# Designing a minibinder against a DUF7079 domain-containing protein

The target is a DUF7079 domain-containing protein from Gammaproteobacteria.

Target sequence: MQAGREEVWLALADLWLDIELDEPWLRSIAAVLRNSGLGRAELEPIFHYEVAPLVWLNHWSTAGVWSAFDRDWLLEGCRRNQLRGGWHRLVCRLLRRPMTYGCRAEWRQVLALLDEEPR

Starting binder sequence: GPTPAEVLERLVADPELRRVYAEDDPDYASPEGFRRALAAAIEYLLEIQGIPSPRAAYEMILRDFRFIASQ

Predicted structure:
Amino acid sequence: MQAGREEVWLALADLWLDIELDEPWLRSIAAVLRNSGLGRAELEPIFHYEVAPLVWLNHWSTAGVWSAFDRDWLLEGCRRNQLRGGWHRLVCRLLRRPMTYGCRAEWRQVLALLDEEPR
Amino acid sequence: GPTPAEVLERLVADPELRRVYAEDDPDYASPEGFRRALAAAIEYLLEIQGIPSPRAAYEMILRDFRFIASQ
Repeated sequence: MQAGREEVWLALADLWLDIELDEPWLRSIAAVLRNSGLGRAELEPIFHYEVAPLVWLNHWSTAGVWSAFDRDWLLEGCRRNQLRGGWHRLVCRLLRRPMTYGCRAEWRQVLALLDEEPR
Repeated sequence: GPTPAEVLERLVADPELRRVYAEDDPDYASPEGFRRALAAAIEYLLEIQGIPSPRAAYEMILRDFRFIASQ
């Protein structure tokens, strides 16, 4: 069985951890995404609408350093976001820059790694 | 401090913020679309994300967008 959506959510959430993500870590994220069987057109909405709106404030907080998100909280939150409608998508489009600017370079690297090894 | 409505009006009036959003989505270039999107974002920050005040929501939207737009 391919990596499920929960594994994708967990891997993508690493991009918002308040730590430096080295190349091997980014490659491990790309590997999870590759094993999901999802293409870039399917992964981009998951990144922007399901994961980012749950975890993005971790890049804005100077109180406490988060090296990991609680697994059950993350999975439940992303599942809830997956079910939201057009209002949620409008908000995520408006707040796209503050939600994602902190990991933009890392996300580009993950996508580049994914594009290098076709499925 | 300011009310959610006062925050909305200040953000709607910001010409740099409108310019940045218009690049992403034509609905944000119109005054009505821009206002609707900002109202939704303020509601999201206060009611779903639990941001503690309308002033804090204002600063999150305005300050970081200005920083990002200046890059």

All structures and binding effects described here are computed predictions, not laboratory measurements.

## Binder helices 3 and 4 and the loop at position 25

Does the binder gain from Q49E in helix 3 and I68V in helix 4? The starting design, the first reference, cannot be placed reliably on the target, so its contacts are unknown.

Prediction: The pair is expected to reduce affinity and is dropped. The variant's placement is also uncertain, leaving no contacts to explain the result.

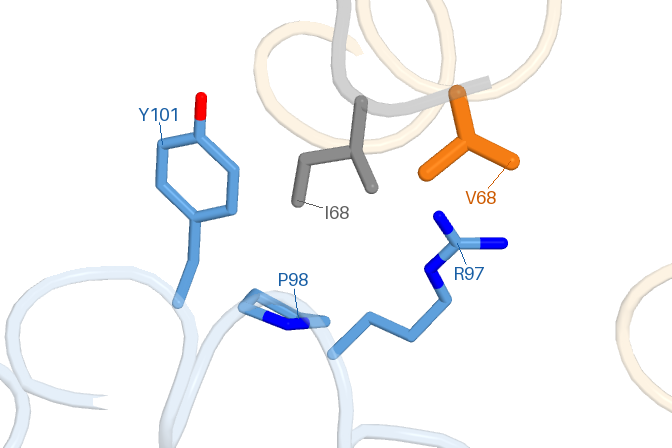
Binder substitution I68V, with the old side chain in gray, the new one in orange and target R97, P98 and Y101 in blue. Dashes in these pictures mark polar contacts in a single prediction; the text goes by what most predictions agree on, which may be fewer bonds.

What follows from binder substitutions D25A, which removes a loop charge, and L45F, which adds a ring to helix 3? Neither original residue has a known partner yet.

Prediction: Together they are predicted to destabilize the complex, so the reference stands. No dependable binding mode emerges, and the two effects cannot be separated.

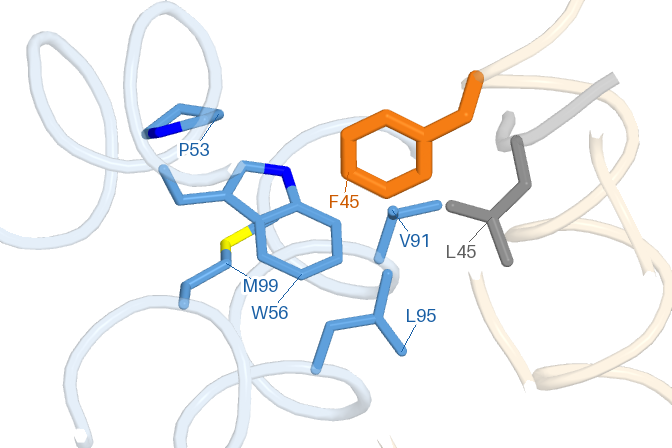
Binder substitution L45F with target P53, W56, V91, L95 and M99.

How does G33N, in binder helix 3, fare alone? The glycine's contacts are likewise unknown.

Prediction: It is expected to enhance affinity greatly, and this variant becomes the reference. The binder now has a defined position on the target, although N33 makes no consistent contact with it. The benefit may be indirect, since replacing a flexible glycine can steady a fold.

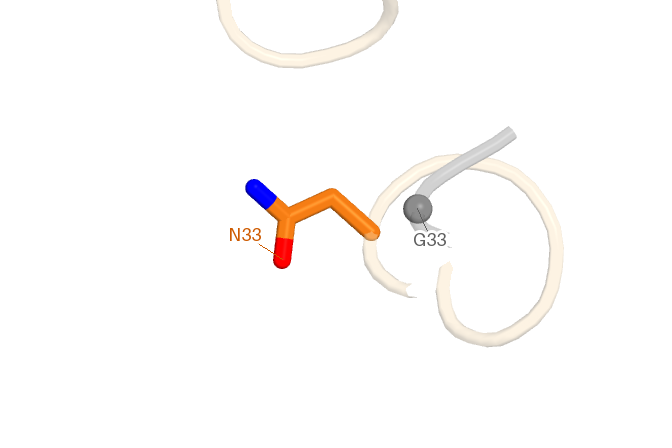
Binder substitution G33N, with no target residue near enough to be drawn.

## The target surface from R93 to Y101

In the new reference, binder Y21 rests against target L94, and binder F67 against target R97 and Y101. What do Y21D and F67Y do together?

Prediction: They are predicted to destabilize the complex severely and are not kept. The binder loses its defined placement. Either the charge beside a leucine or the added hydroxyl could be responsible.

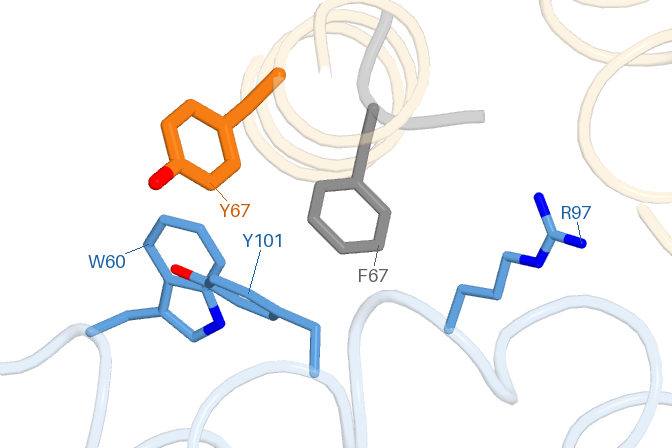
Binder substitution F67Y with target W60, R97 and Y101.

Binder D25 forms a salt bridge with target R93. What is the effect of D25E, which keeps the charge and adds one methylene?

Prediction: Expected affinity falls sharply, so D25 stays. The variant cannot be positioned with confidence. Charge alone seems insufficient, and the salt bridge or the loop's shape may depend on aspartate's shorter reach.

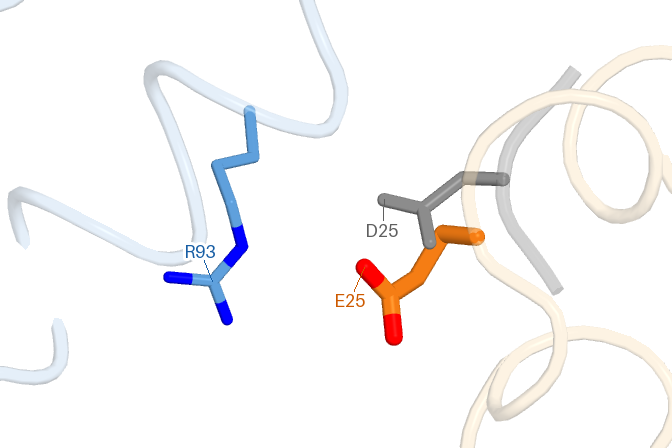
Binder substitution D25E with target R93.

What happens with Y21D alone, which replaces the ring in binder helix 2 that lies against target L94?

Prediction: This substitution is predicted to destabilize the complex strongly, and Y21 is retained. Again no reliable binding mode remains, probably because a small charged group cannot cover a leucine as the ring does. Y21D could thus account for the earlier paired loss, leaving the effect of F67Y unresolved.

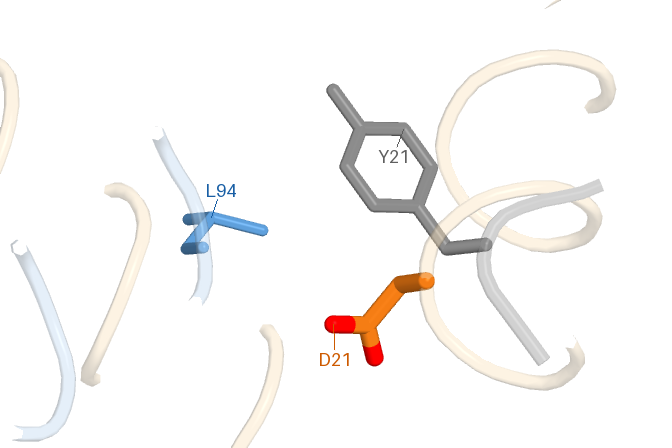
Binder substitution Y21D with target L94.

## The target patches around W56 and L94

In binder helix 4, M60 contacts target W56 and D64 contacts target P98. How does the aromatic pair M60Y and D64F compare?

Prediction: Affinity is expected to stay about the same, and the reference is unchanged. Binder F64 meets target W56, W60, L95 and P98, while Y60 only grazes target L57, W60 and S61. Binder R63 and F67 gain contacts with target W60, but binder D24 loses its salt bridge to target R96, and F67 leaves target R97. Gains and losses may cancel.

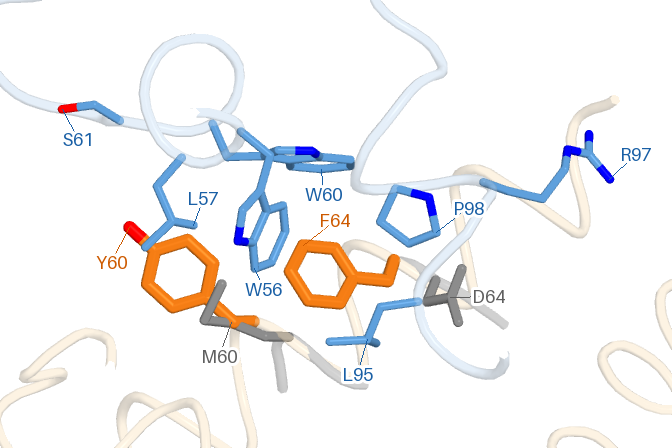
Binder substitutions D64F and M60Y with target W56, L57, W60, S61, L95, R97 and P98.

Binder A37 sits against target L94, and binder F67 against target R97 and Y101. What comes of A37N with F67I?

Prediction: A large reduction in affinity is expected, and both are discarded. The binder's position becomes uncertain. A polar amide may suit the leucine poorly, or isoleucine may fail to replace the ring's flat surface.

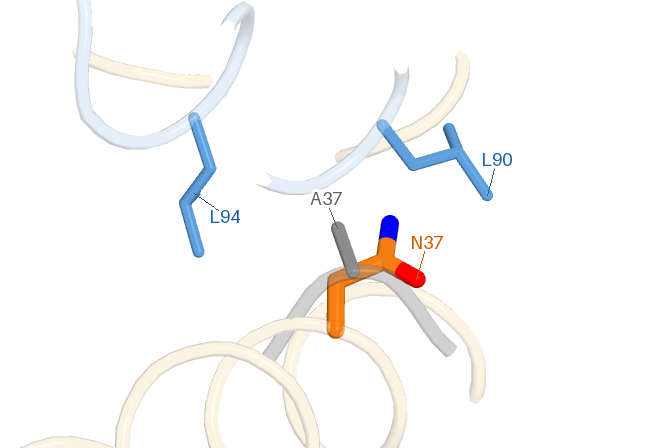
Binder substitution A37N with target L90 and L94.

Binder R36 lies along target L90, while binder L38 brushes target L94. How does the complex respond to R36D and L38V?

Prediction: The pair is predicted to destabilize it markedly, so the reference holds. D36 only skims target L90, and V38 keeps a faint contact with target L94. Losing arginine's long aliphatic stem may matter, as may the lower helix propensity of both new residues.

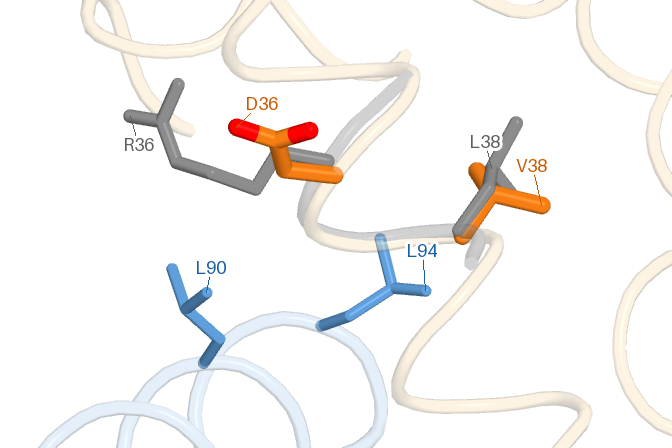
Binder substitutions R36D and L38V with target L90 and L94.

Binder P31 has no lasting target contact, and binder D64 lies against target P98. What do P31E and D64L bring?

Prediction: They are predicted to stabilize the complex, and both enter the reference. E31 has no steady partner either, but L64 reaches target W56, W60 and P98. Binder F67 gains target W60 and binder I68 gains target P98, while binder M60 loses target W56. A nonpolar side chain plausibly suits these rings better than a carboxylate, though P31E may also contribute.

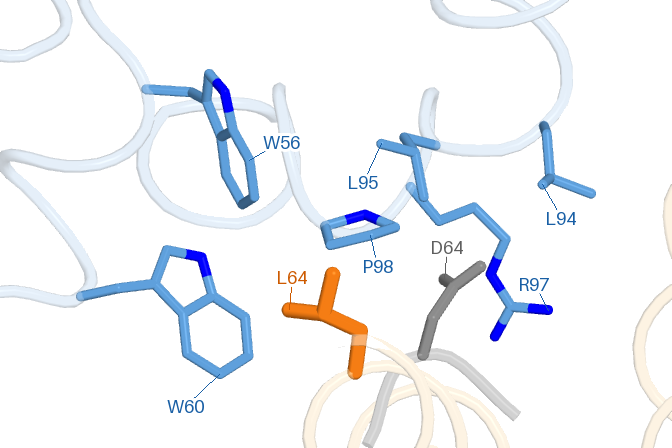
Binder substitution D64L with target W56, W60, L94, L95, R97 and P98.

## The target around P53 and R97

Binder Q49 hydrogen-bonds to the backbone of target P53 and touches target L57. What does the shorter amide of Q49N change?

Prediction: It is expected to reduce affinity, so Q49 remains. N49 keeps both contacts and adds a hydrogen bond to target W56. Binder Y44, however, loses its own bond to W56 and trades packing against target L95 and M99 for target P53 and H88. Binder L45 gains target W56, but the disturbance of Y44 appears to outweigh the gains.

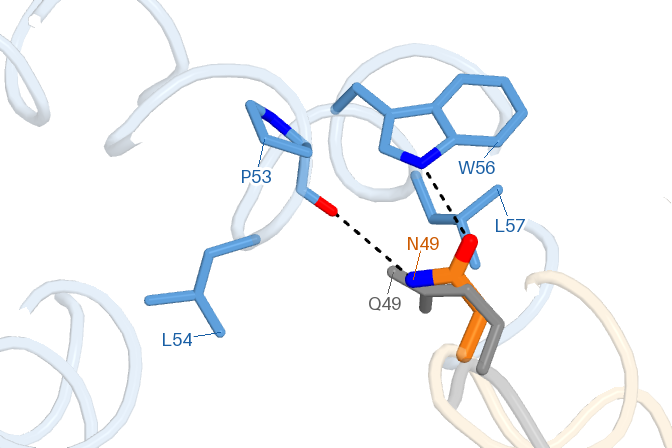
Binder substitution Q49N with target P53, L54, W56 and L57.

Binder I68 contacts target R97 and P98, and the binder's terminal Q71 lightly touches target R97 and Y101. Where do I68D and Q71T lead?

Prediction: The substitutions are predicted to destabilize the complex and are left behind. D68 forms a salt bridge with target R97 but loses P98, T71 has no regular partner, and binder A37 gains target L90. An ion pair may not repay the loss of nonpolar packing, although Q71T could share the cost.

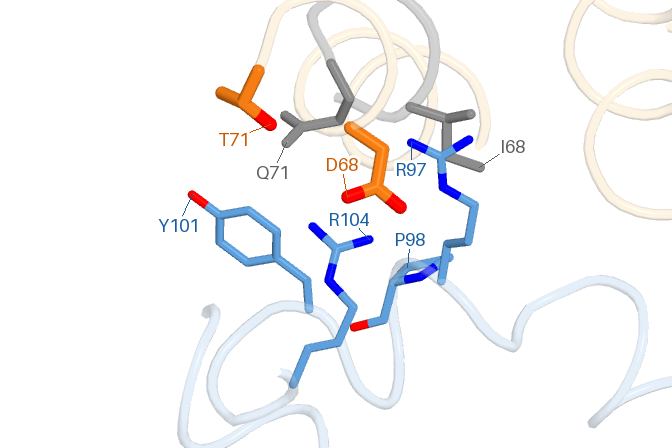
Binder substitutions I68D and Q71T with target R97, P98, Y101 and R104.

## The contact faces of binder helices 3 and 4

Binder A41 makes only slight contact with target V91, L94 and L95. How does A41F fare among these nonpolar residues?

Prediction: It is expected to reduce affinity steeply, and alanine is kept. The variant has no trustworthy placement. Light contact need not mean spare room, and the ring probably crowds the target helix.

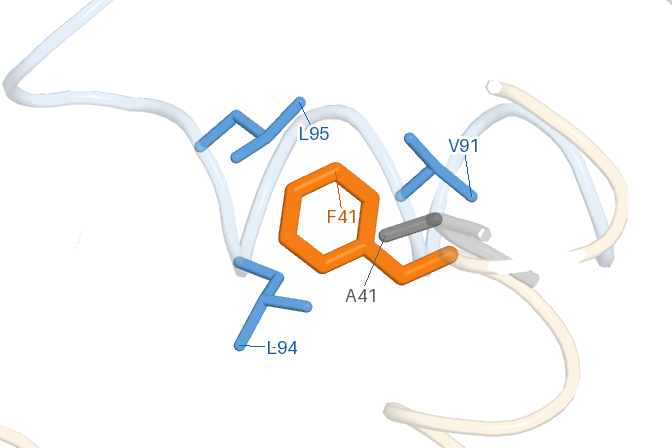
Binder substitution A41F with target V91, L94 and L95.

Binder R63 lies against target W60 and hydrogen-bonds to its backbone. What difference does R63M make?

Prediction: Expected affinity is essentially unchanged, and the reference keeps R63. M63 loses the hydrogen bond and scarcely reaches the tryptophan, suggesting that these contacts add little net stability.

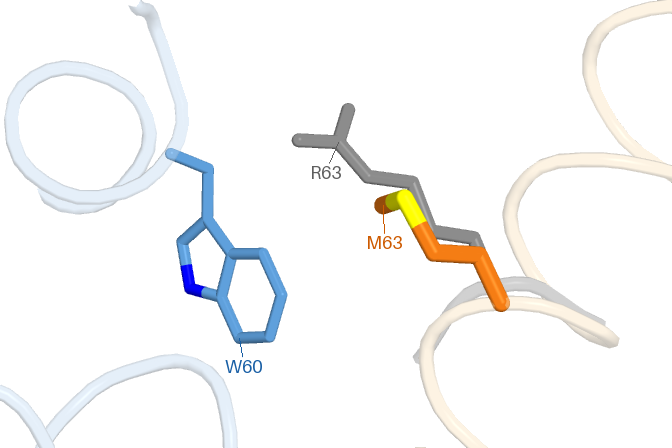
Binder substitution R63M with target W60.

Binder F34 meets target L94, and binder A40 meets target W87 and L90. What results from F34I with A40L?

Prediction: The combination is predicted to destabilize the complex greatly and is set aside. No clear binding mode survives. Leucine may be too bulky at 40, or losing the ring at 34 may weaken the interface or the binder's core.

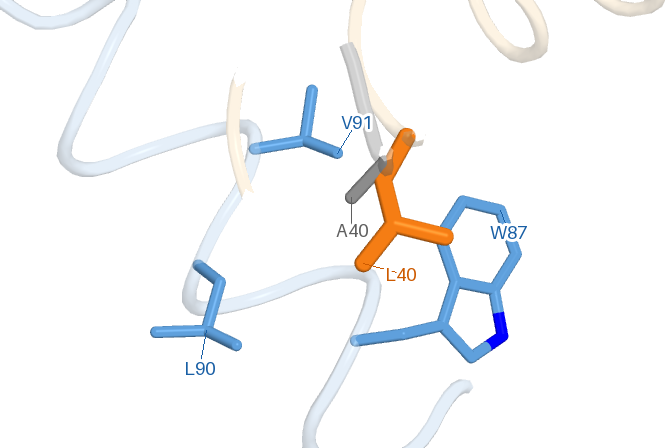
Binder substitution A40L with target W87, L90 and V91.

Binder A22 has no consistent target partner, while binder L64 touches target W56, W60 and P98. What is the effect of A22E with L64F?

Prediction: The pair is expected to enhance affinity and is carried forward. E22 makes no lasting contact, F64 keeps the same three partners, and binder Y44 gains packing against target W56. A ring may fit the tryptophans better, in which case M60Y could have masked that benefit earlier. E22 might also help by complementing the target's arginines at a distance.

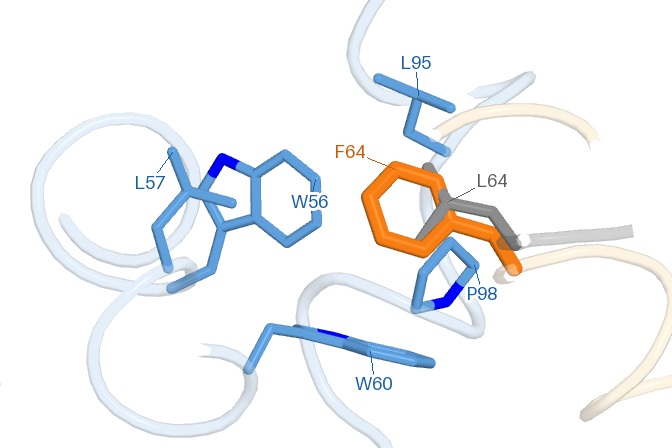
Binder substitution L64F with target W56, L57, W60, L95 and P98.

Binder Q49 still bonds to the backbone of target P53 and touches target L57. How does Q49N behave in this updated reference?

Prediction: Here it is predicted to destabilize the complex strongly, so glutamine stays. N49 keeps target L57 and bonds to target W56, but loses the backbone bond. Binder Y44 gives up target W56 and L95 and gains target H88. In both Q49N variants, asparagine seems to displace Y44 from the tryptophan.

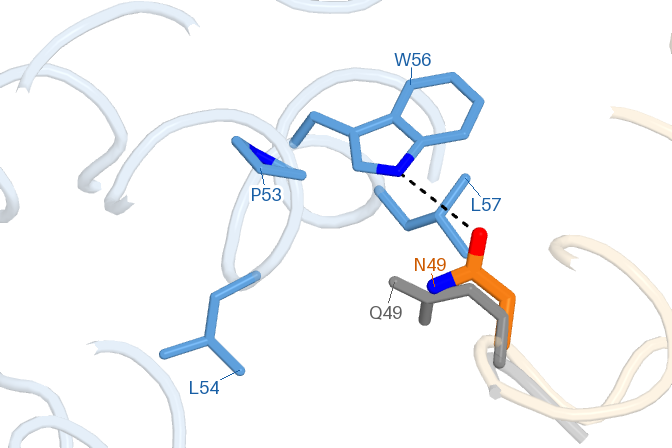
Binder substitution Q49N with target P53, L54, W56 and L57.

Binder A37 contacts target L94, and binder L45 just reaches target W56. What happens when A37V and L45F enlarge both?

Prediction: Together they are predicted to stabilize the complex, giving a new reference. V37 spans target L90 and L94, and F45 meets target W56 and L95. Binder D24 gains a backbone hydrogen bond and a salt bridge with target R96. Binder Y28 shifts from target L94 to R93, which loses its salt bridge with binder D27. Fuller nonpolar packing is a likely cause, though neither substitution is isolated. The earlier loss with L45F may reflect its partner D25A or the different background.

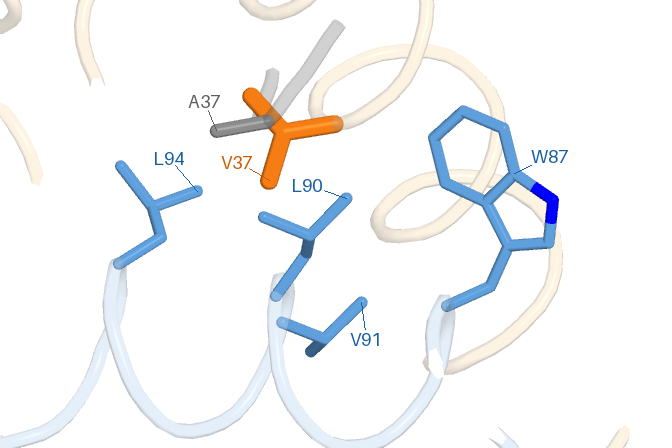
Binder substitution A37V with target W87, L90, V91 and L94.

## The whole interface

The best design overall carries A22E, P31E, G33N, A37V, L45F and D64F, the last by way of leucine. Its interface is modelled with confidence, and the substitutions together are expected to enhance affinity greatly over the start.

Final binder sequence: GPTPAEVLERLVADPELRRVYEEDDPDYASEENFRRVLAAAIEYFLEIQGIPSPRAAYEMILRFFRFIASQ

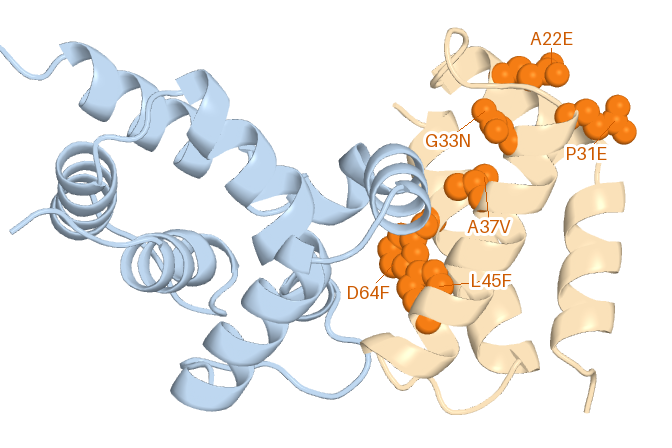
The final complex, with the target in pale blue, the binder in pale orange and side chains that differ from the start as orange spheres.

The predictions favor a binder that covers two largely nonpolar target patches. Around target L90, L94 and L95, they favor binder rings at Y21, Y44 and F45, with a modest nonpolar residue at 37. Around target W56, W60 and P98, they favor a large hydrophobic residue at binder position 64, supported by F67 and I68.

Polar contacts appear to need the proper length: aspartate at binder position 25 for target R93, and glutamine at 49 for the backbone of target P53. Binder D24 adds salt bridges to target R96 and R97. Asparagine is strongly preferred to glycine at binder position 33 despite lacking a steady contact, while position 63 tolerates methionine.

On the binder, the predictions argue against aspartate at 21, glutamate at 25, a bulky ring at 41 and asparagine at 49. Less certainly, because they appear only in pairs, they also disfavor aspartate at 36 or 68, asparagine at 37, leucine at 40 and isoleucine in place of the rings at 34 and 67.